The site on this Acidiferrobacter carboxylesterase poses a mixed chemical problem. It is built mostly from loops, where leucine and methionine side chains lie alongside aspartates and exposed backbone groups. A binder has to cover the greasy surface while replacing the hydrogen bonds that polar groups lose when water is pushed aside.

Target sequence: MSFFEQPALQYVTGPHPHYAFIWLHGLGADGHDFAGFVETFAGATGKAMRFIFPHAPVQTVTLNGGARIPAWFDLYGTRPEDPQDEAGIQRASQALTDLIGEQAGHGIPAERVILGGFSQGGAVALYTALTGPRHLAACIGLSTYLPLAHRFAEGLPRINDGIPVFLGHGTDDLMVPYAFALKTHALLGAHGIAAELHTYPIGHDINDTEIGDLRAFLARALTHCDLADRR

Starting design, an 86-residue minibinder: MEIDLRDTSLRVEEDGVIIRVDDRTLTVPADRRDVFRGAKIEKAVIASPDSVDVLARRDDGSVVFVKFRKEGGRFRFVLLGLFEER

Predicted starting complex, target first:
Amino acid sequence: MSFFEQPALQYVTGPHPHYAFIWLHGLGADGHDFAGFVETFAGATGKAMRFIFPHAPVQTVTLNGGARIPAWFDLYGTRPEDPQDEAGIQRASQALTDLIGEQAGHGIPAERVILGGFSQGGAVALYTALTGPRHLAACIGLSTYLPLAHRFAEGLPRINDGIPVFLGHGTDDLMVPYAFALKTHALLGAHGIAAELHTYPIGHDINDTEIGDLRAFLARALTHCDLADRR
Amino acid sequence: MEIDLRDTSLRVEEDGVIIRVDDRTLTVPADRRDVFRGAKIEKAVIASPDSVDVLARRDDGSVVFVKFRKEGGRFRFVLLGLFEER
């Protein structure tokens, strides 16, 4: 029925927001995790934005000894070759696709939606943006990987090959090894998707340099979107 | 930054688990302490100034991943994952 068990945390930075920014938190966190960066990103474009931070449903996570914690999908392992919760990833992706579509009721079409996330949330964000049915403004994946890579490689119809993509990753990441970012970046490049890969001397986390690079990325990506949107 | 294991320790106590990484003291609540019984730290990373990641190997060869995040001047336990070595 409803994937989201509670309303998303939302912020609007001015009247008549032009863009929507949807962010998916990592395993065990919630929608408040990234909300502290709203002001940093609101200034990137000079346009008002709607920030949307959904909360992942509480569910059983196999890797966490069966603990019930906020999660987008179940985890059996963190390596690309490990089994993946395909049904769970698809359910989360569909819910995110519906959330993107709902922004039209706020005057924001999908092509003005930025989709991003950290870790497990980044995996859903990448999957949804790169395999989903809605043309987006940009995509961001931090400390993450492209899940279900075999489905991506099967040649499913894609409409977002040309959007800006930001991948950020720590070289010392013990949860999602840096090699996964390299693998994701190479896979996208082999299919004509020119993602930016940014690397930082950190673990499974986000540092100030990465936040600054994200702000700069948004400024570039959304300036281009604004010019294309003018009639 | 990966930390030399000689600058780490893990002790399972009645009221929880005490983990030291460099100059940082990290605690796991008592209700999770049995996961660490017999475990030895295999890797520790200061992931950022406010975040520490620890990988510990259990007696059965499985590993436990633990993330700590500094909030309000103290490191808090925020995530635990348990998986078999590959």

All structures were computed, and every verdict on binding came from a predicted score for the interface, not from a measurement.

In the starting model, the binder met the target with strands 4 to 7. Binder A47, S48, S51, D53, K67 and R69 made polar contacts with the target loop from G203 to D205. Binder K43, V45 and F65 gathered around target L174, while strand 7 ran past target L27, L63 and N64. This design was the first lead.

## Variant 1: L79F

L79F, on strand 7, was predicted to strengthen binding. The leucine had rested against target L27, and the phenylalanine kept that contact while also reaching M175, probably because its larger ring spanned the hydrophobic patch better. Elsewhere, binder R32 settled against target N64, and binder S51 lost its hydrogen bond to target D205. The variant became the current lead.

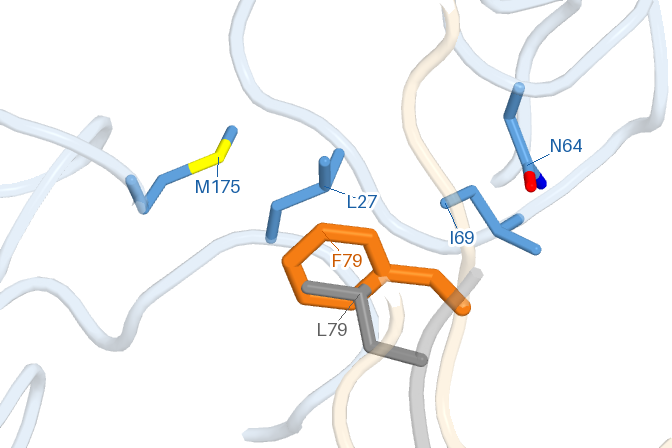
L79F beside target L27, N64, I69 and M175, with the old side chain in gray, the new one in orange and target residues in blue. Throughout, dashed lines are the polar contacts of just the one model drawn; the text counts only contacts that most of the models share.

## Variant 2: F83W

With F83W, the design ranked about level with the current lead. This strand 7 position exchanged a contact with target L63 for one with T78, so the bigger ring seemed to shift its contact without net benefit. The swap was not kept.

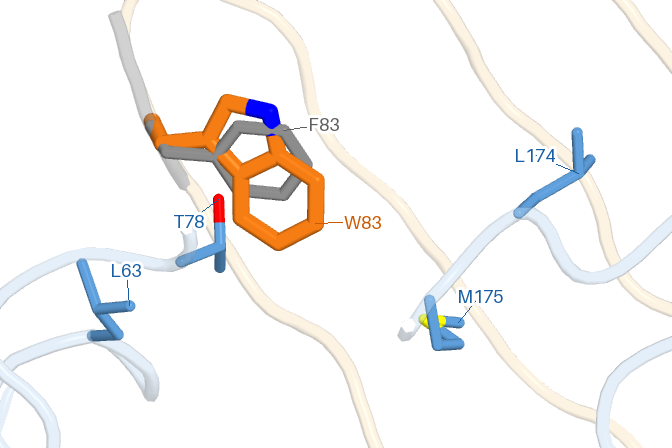
F83W with target L63, T78, L174 and M175.

## Variant 3: A47K/R69H/E85Q

A47K/R69H/E85Q was predicted to be severely damaging. The variant could not be placed reliably on the target, leaving only the old contacts to interpret. Binder A47 had shared a backbone hydrogen bond with target G203, R69 had formed a salt bridge with target D205, and E85, in a loop, had only grazed target R79. Crowding by the lysine or loss of the salt bridge could have been responsible. All three swaps were dropped.

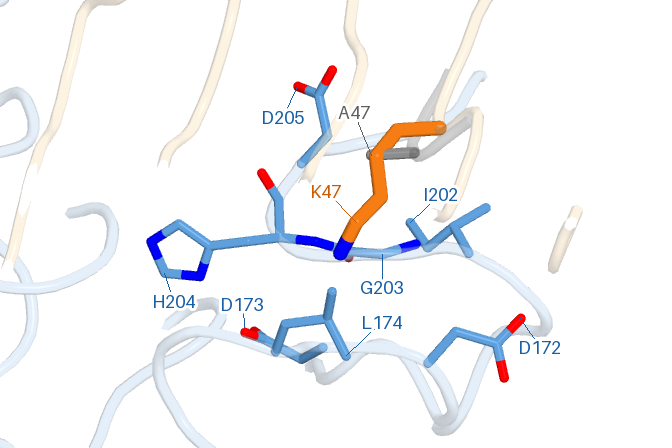
A47K laid onto the earlier design's pose, near target D172 to L174 and I202 to D205.

## Variant 4: L55E/R69E/R86A

L55E/R69E/R86A ranked far worse than the current lead and was discarded. No dependable binding geometry emerged. L55E put a charge on strand 5 where leucine had touched target L174, and R69E put an acid on strand 6 where arginine had paired with target D205. Either looked more costly than trimming loop residue R86, which had no stable partner, but the effects were not separated.

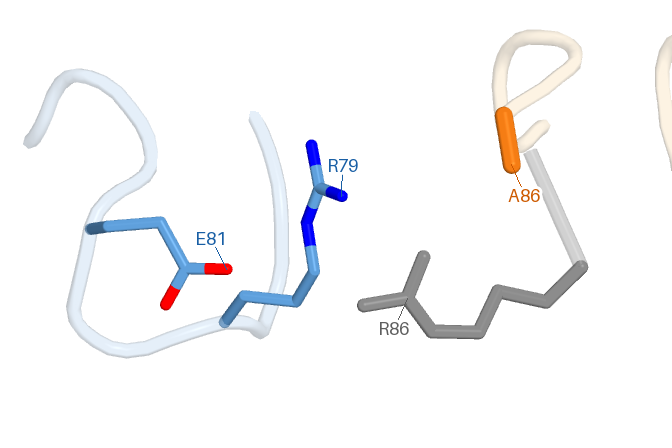
R86A superimposed on the earlier design's pose, with target R79 and E81.

## Variant 5: R32L

The loop swap R32L was predicted to destabilize the complex greatly. The arginine had lain against target N64 and hydrogen-bonded to both its side chain and its backbone. A leucine side chain can make neither bond, and the binder's placement became uncertain, suggesting that R32 served as a polar anchor. The arginine stayed.

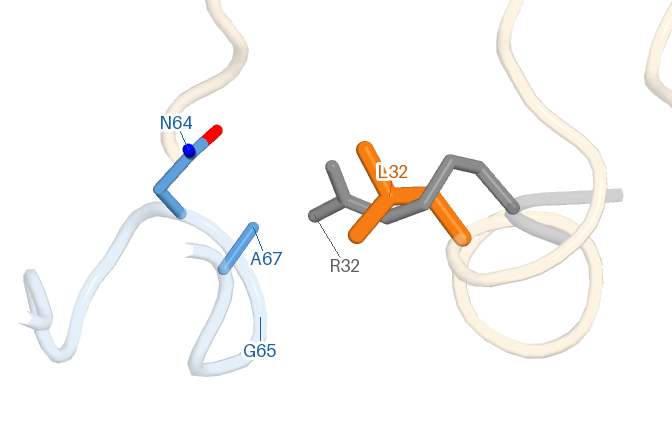
R32L next to target N64, G65 and A67.

## Variant 6: A47S

A47S, on strand 4, was far superior by the score. The alanine had touched target G203 and bonded to it backbone to backbone. The serine also hydrogen-bonded to the G203 backbone and made contact with target I202 and D205. Binder S51 regained its bond to D205, while binder S48 lost its own. A small hydroxyl-bearing residue apparently seated this stretch better in this design, which became the current lead.

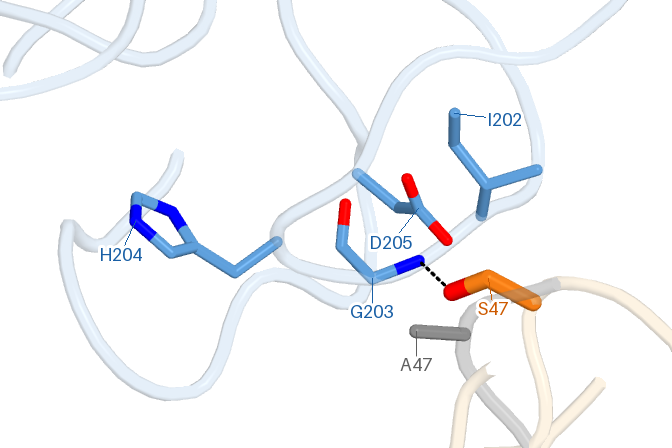
A47S alongside target I202, G203, H204 and D205.

## Variant 7: F79I

F79I was predicted to weaken binding. The isoleucine still reached target M175 but lost L27, and binder L80 no longer nestled against target N64. A new salt bridge from binder K67 to target D205 did not make up the difference. Phenylalanine had now outranked both leucine and isoleucine here, plausibly through its longer reach, and was retained.

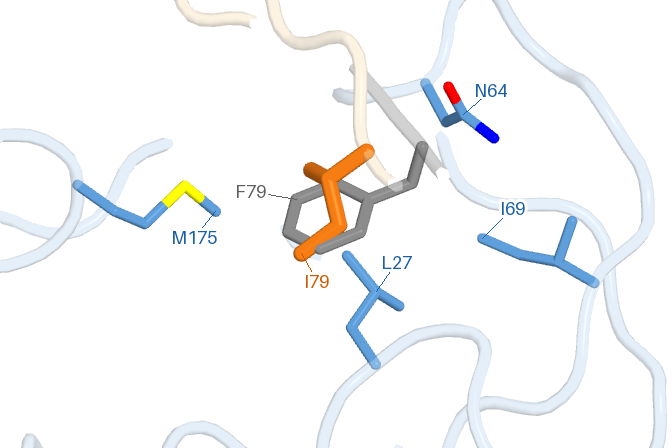
F79I among target L27, N64, I69 and M175.

## Variant 8: F65M/K67T/F79N

By the score, F65M/K67T/F79N was far inferior to the current lead. Its position on the target could not be trusted. On strand 6, F65 had covered target L174 and M175, and K67 had hydrogen-bonded to the backbone of target H204. Binder F79 had bridged target L27 and M175. Removing both rings and shortening the lysine probably eroded hydrophobic and polar contacts together, though no single swap could be blamed. None was kept.

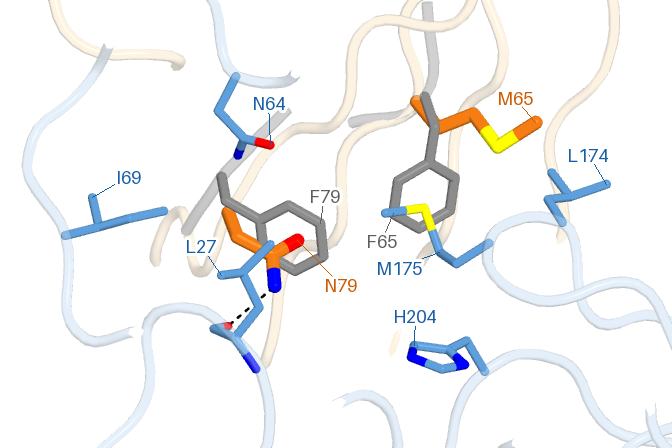
F79N and F65M with target L27, N64, I69, L174, M175 and H204.

## Variant 9: S48T

S48T was predicted to be advantageous and was carried forward. In the current lead, this strand 4 serine had only brushed target D205. Threonine, which keeps the hydroxyl and adds a methyl group, lay against target N207. Binder K67 also gained a salt bridge with D205, while binder S47 lost contact with that aspartate. The benefit may have come from both the added bulk and the new charge pair.

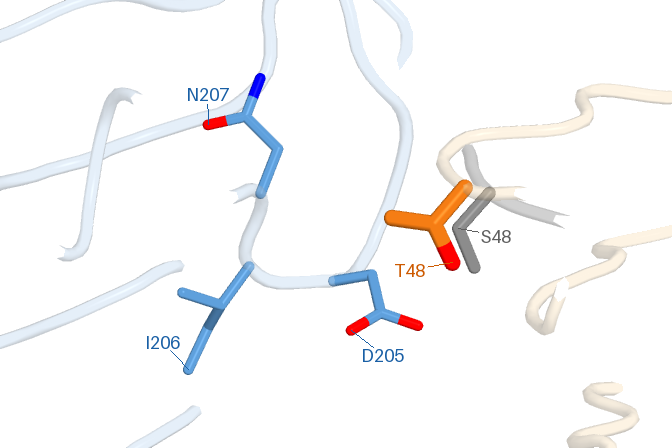
S48T near target D205, I206 and N207.

## Variant 10: K43R/S47A/G81L

K43R/S47A/G81L ranked better and became the current lead. On strand 7, G81 had scarcely reached target L63, whereas the leucine met L63, L75 and M175. On strand 4, R43 leaned on target L174 as the lysine had, and A47 restored the backbone pairing with target G203.

Binder T48 gained a hydrogen bond to target D205 and binder L55 met target L174, while K67 lost its salt bridge and V45 its contact with target D172. Filling the hydrophobic space beside the former glycine was an appealing explanation, but that swap was not tested alone.

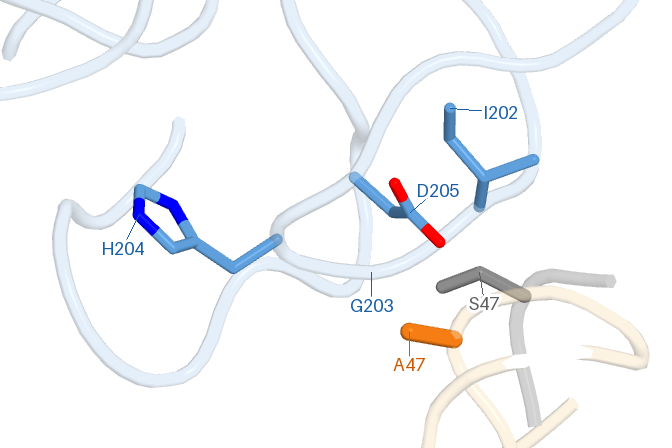
S47A facing target I202, G203, H204 and D205.

## Variant 11: A47S/F75Y

Together, A47S/F75Y were predicted to destabilize the complex, and neither was adopted. The serine again bonded to the backbone of target G203 and touched D205. This time binder T48 lost its close fit against D205, and the salt bridge from binder R69 moved to target D33. Binder position 75, on strand 7, had no lasting target contact with either ring. The contrast with variant 6 suggested that serine's value depended on neighbors such as T48, although an indirect effect of the tyrosine remained possible.

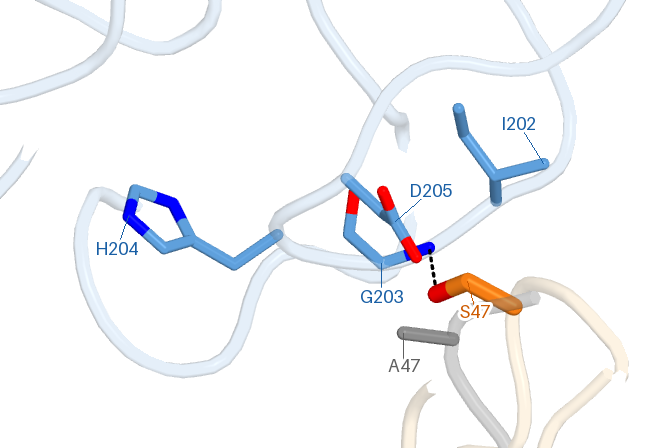
A47S with the target segment from I202 to D205.

## Variant 12: T48I

T48I was predicted to weaken binding sharply. The threonine had fitted against target I202 and D205 and hydrogen-bonded to the latter. Isoleucine, larger and without a hydroxyl, merely skimmed target I206 and N207. Binder A47 also lost its backbone bond to target G203, and new contacts elsewhere did not compensate. The position appeared to need a small polar side chain, and T48 stayed.

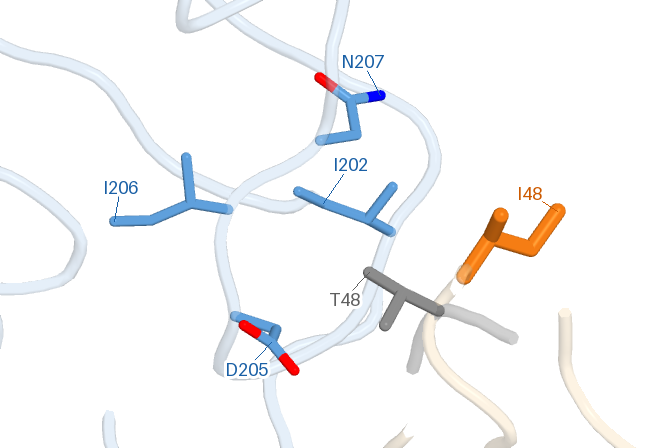
T48I beside target I202, D205, I206 and N207.

## Variant 13: L81I/F83W

The strand 7 pair L81I/F83W was predicted to stabilize the complex. I81 kept target L63 and M175 and traded L75 for L27, while W83 held target L63 and added T78. Binder K67 drew against target H204, and binder F79 lost contact with target M175. F83W alone had made little difference in variant 2, so the gain may have come from the isoleucine or from how the new residues fitted together. Both entered the current lead.

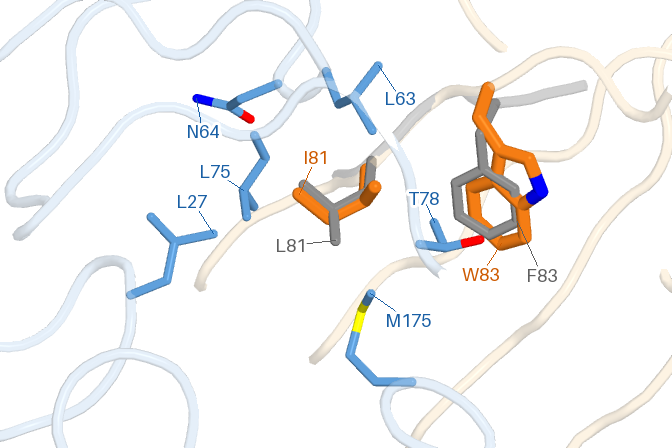
L81I and F83W among target L27, L63, N64, L75, T78 and M175.

## Variant 14: V78L/W83Q

V78L/W83Q was predicted to be tolerated, with no clear change in rank. On strand 7, binder L78 rested on target G28, which the valine had only skirted. Binder Q83 kept target T78 but gave up L63. Meanwhile, binder F79 regained target M175, and R69 switched from target D205 to D33. Gains and losses may have cancelled, and the current lead was unchanged.

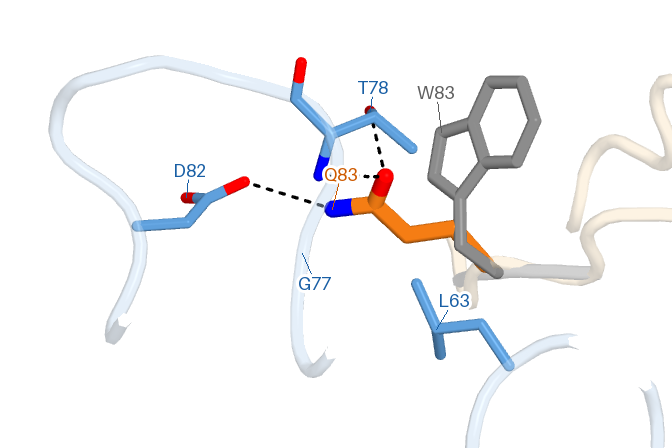
W83Q near target L63, G77, T78 and D82.

## Variant 15: M1N/S51K/D53Q

M1N/S51K/D53Q ranked far worse and was set aside. The local contacts did not explain this. On strand 5, K51 added a salt bridge with target D205, and Q53 kept the hydrogen bond to the backbone of target H204 while fitting against that residue. Binder position 1 stayed peripheral. However, binder A47 and K67 lost their bonds to the target backbone, and R32 sat less closely against target N64. The longer strand 5 side chains may have displaced their neighbors.

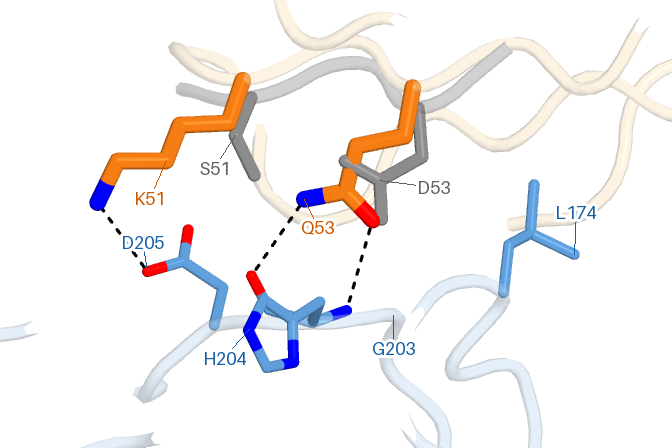
D53Q and S51K with target L174, G203, H204 and D205.

## Variant 16: R43Y/R86D

R43Y/R86D was inferior by the score and was not kept. The tyrosine touched target L174 as the arginine had. At the binder's C-terminus, D86 turned a like-charge encounter with target R79 into a salt bridge. That looked favorable, so the contacts left the decline unexplained.

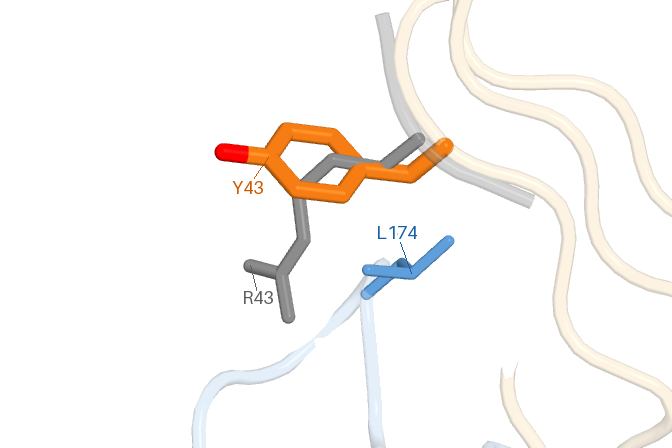
R43Y beside target L174.

## The final design

Variant 13 was the best overall and ranked far better than the start, from which it differed by K43R/S48T/L79F/G81I/F83W. Its interface was predicted with confidence.

Final sequence: MEIDLRDTSLRVEEDGVIIRVDDRTLTVPADRRDVFRGAKIERAVIATPDSVDVLARRDDGSVVFVKFRKEGGRFRFVFLILWEER

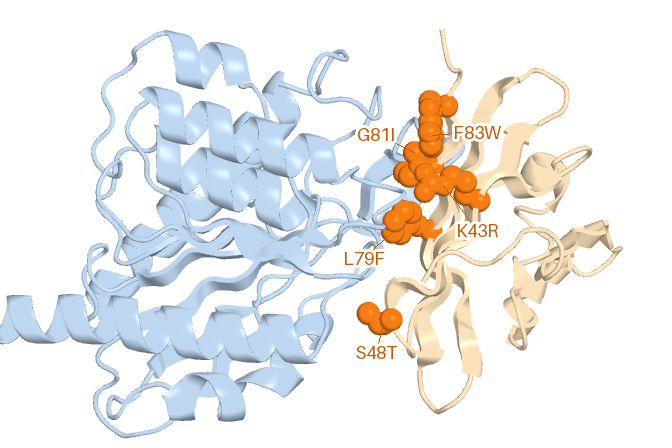
The whole final complex, with the target in pale blue, the binder in pale orange and side chains that differ from the start as orange spheres.

## What this target wants

Over target L27, L63, L174 and M175, the predictions favored hydrophobic cover: phenylalanine at binder position 79, with F65 retained. Leucine or isoleucine at 81 featured in better-ranked designs, though only alongside other swaps. Binder position 83 was more permissive, and the backbone at 80 and 82 supplied hydrogen bonds to target N64 and L63.

Against target G203 to D205, they favored a small residue at binder position 47, alanine or serine according to context, and threonine at 48. The best design also kept S51, D53, K67 and R69 facing this loop, and R32 bonded to target N64.

The predictions argued against hydrophobic replacements at binder positions 32 and 48. Less directly, through combined swaps, they disfavored long side chains at 47, 51 and 53 and loss of the positive charge at 69. An added salt bridge was no guarantee of stronger predicted binding.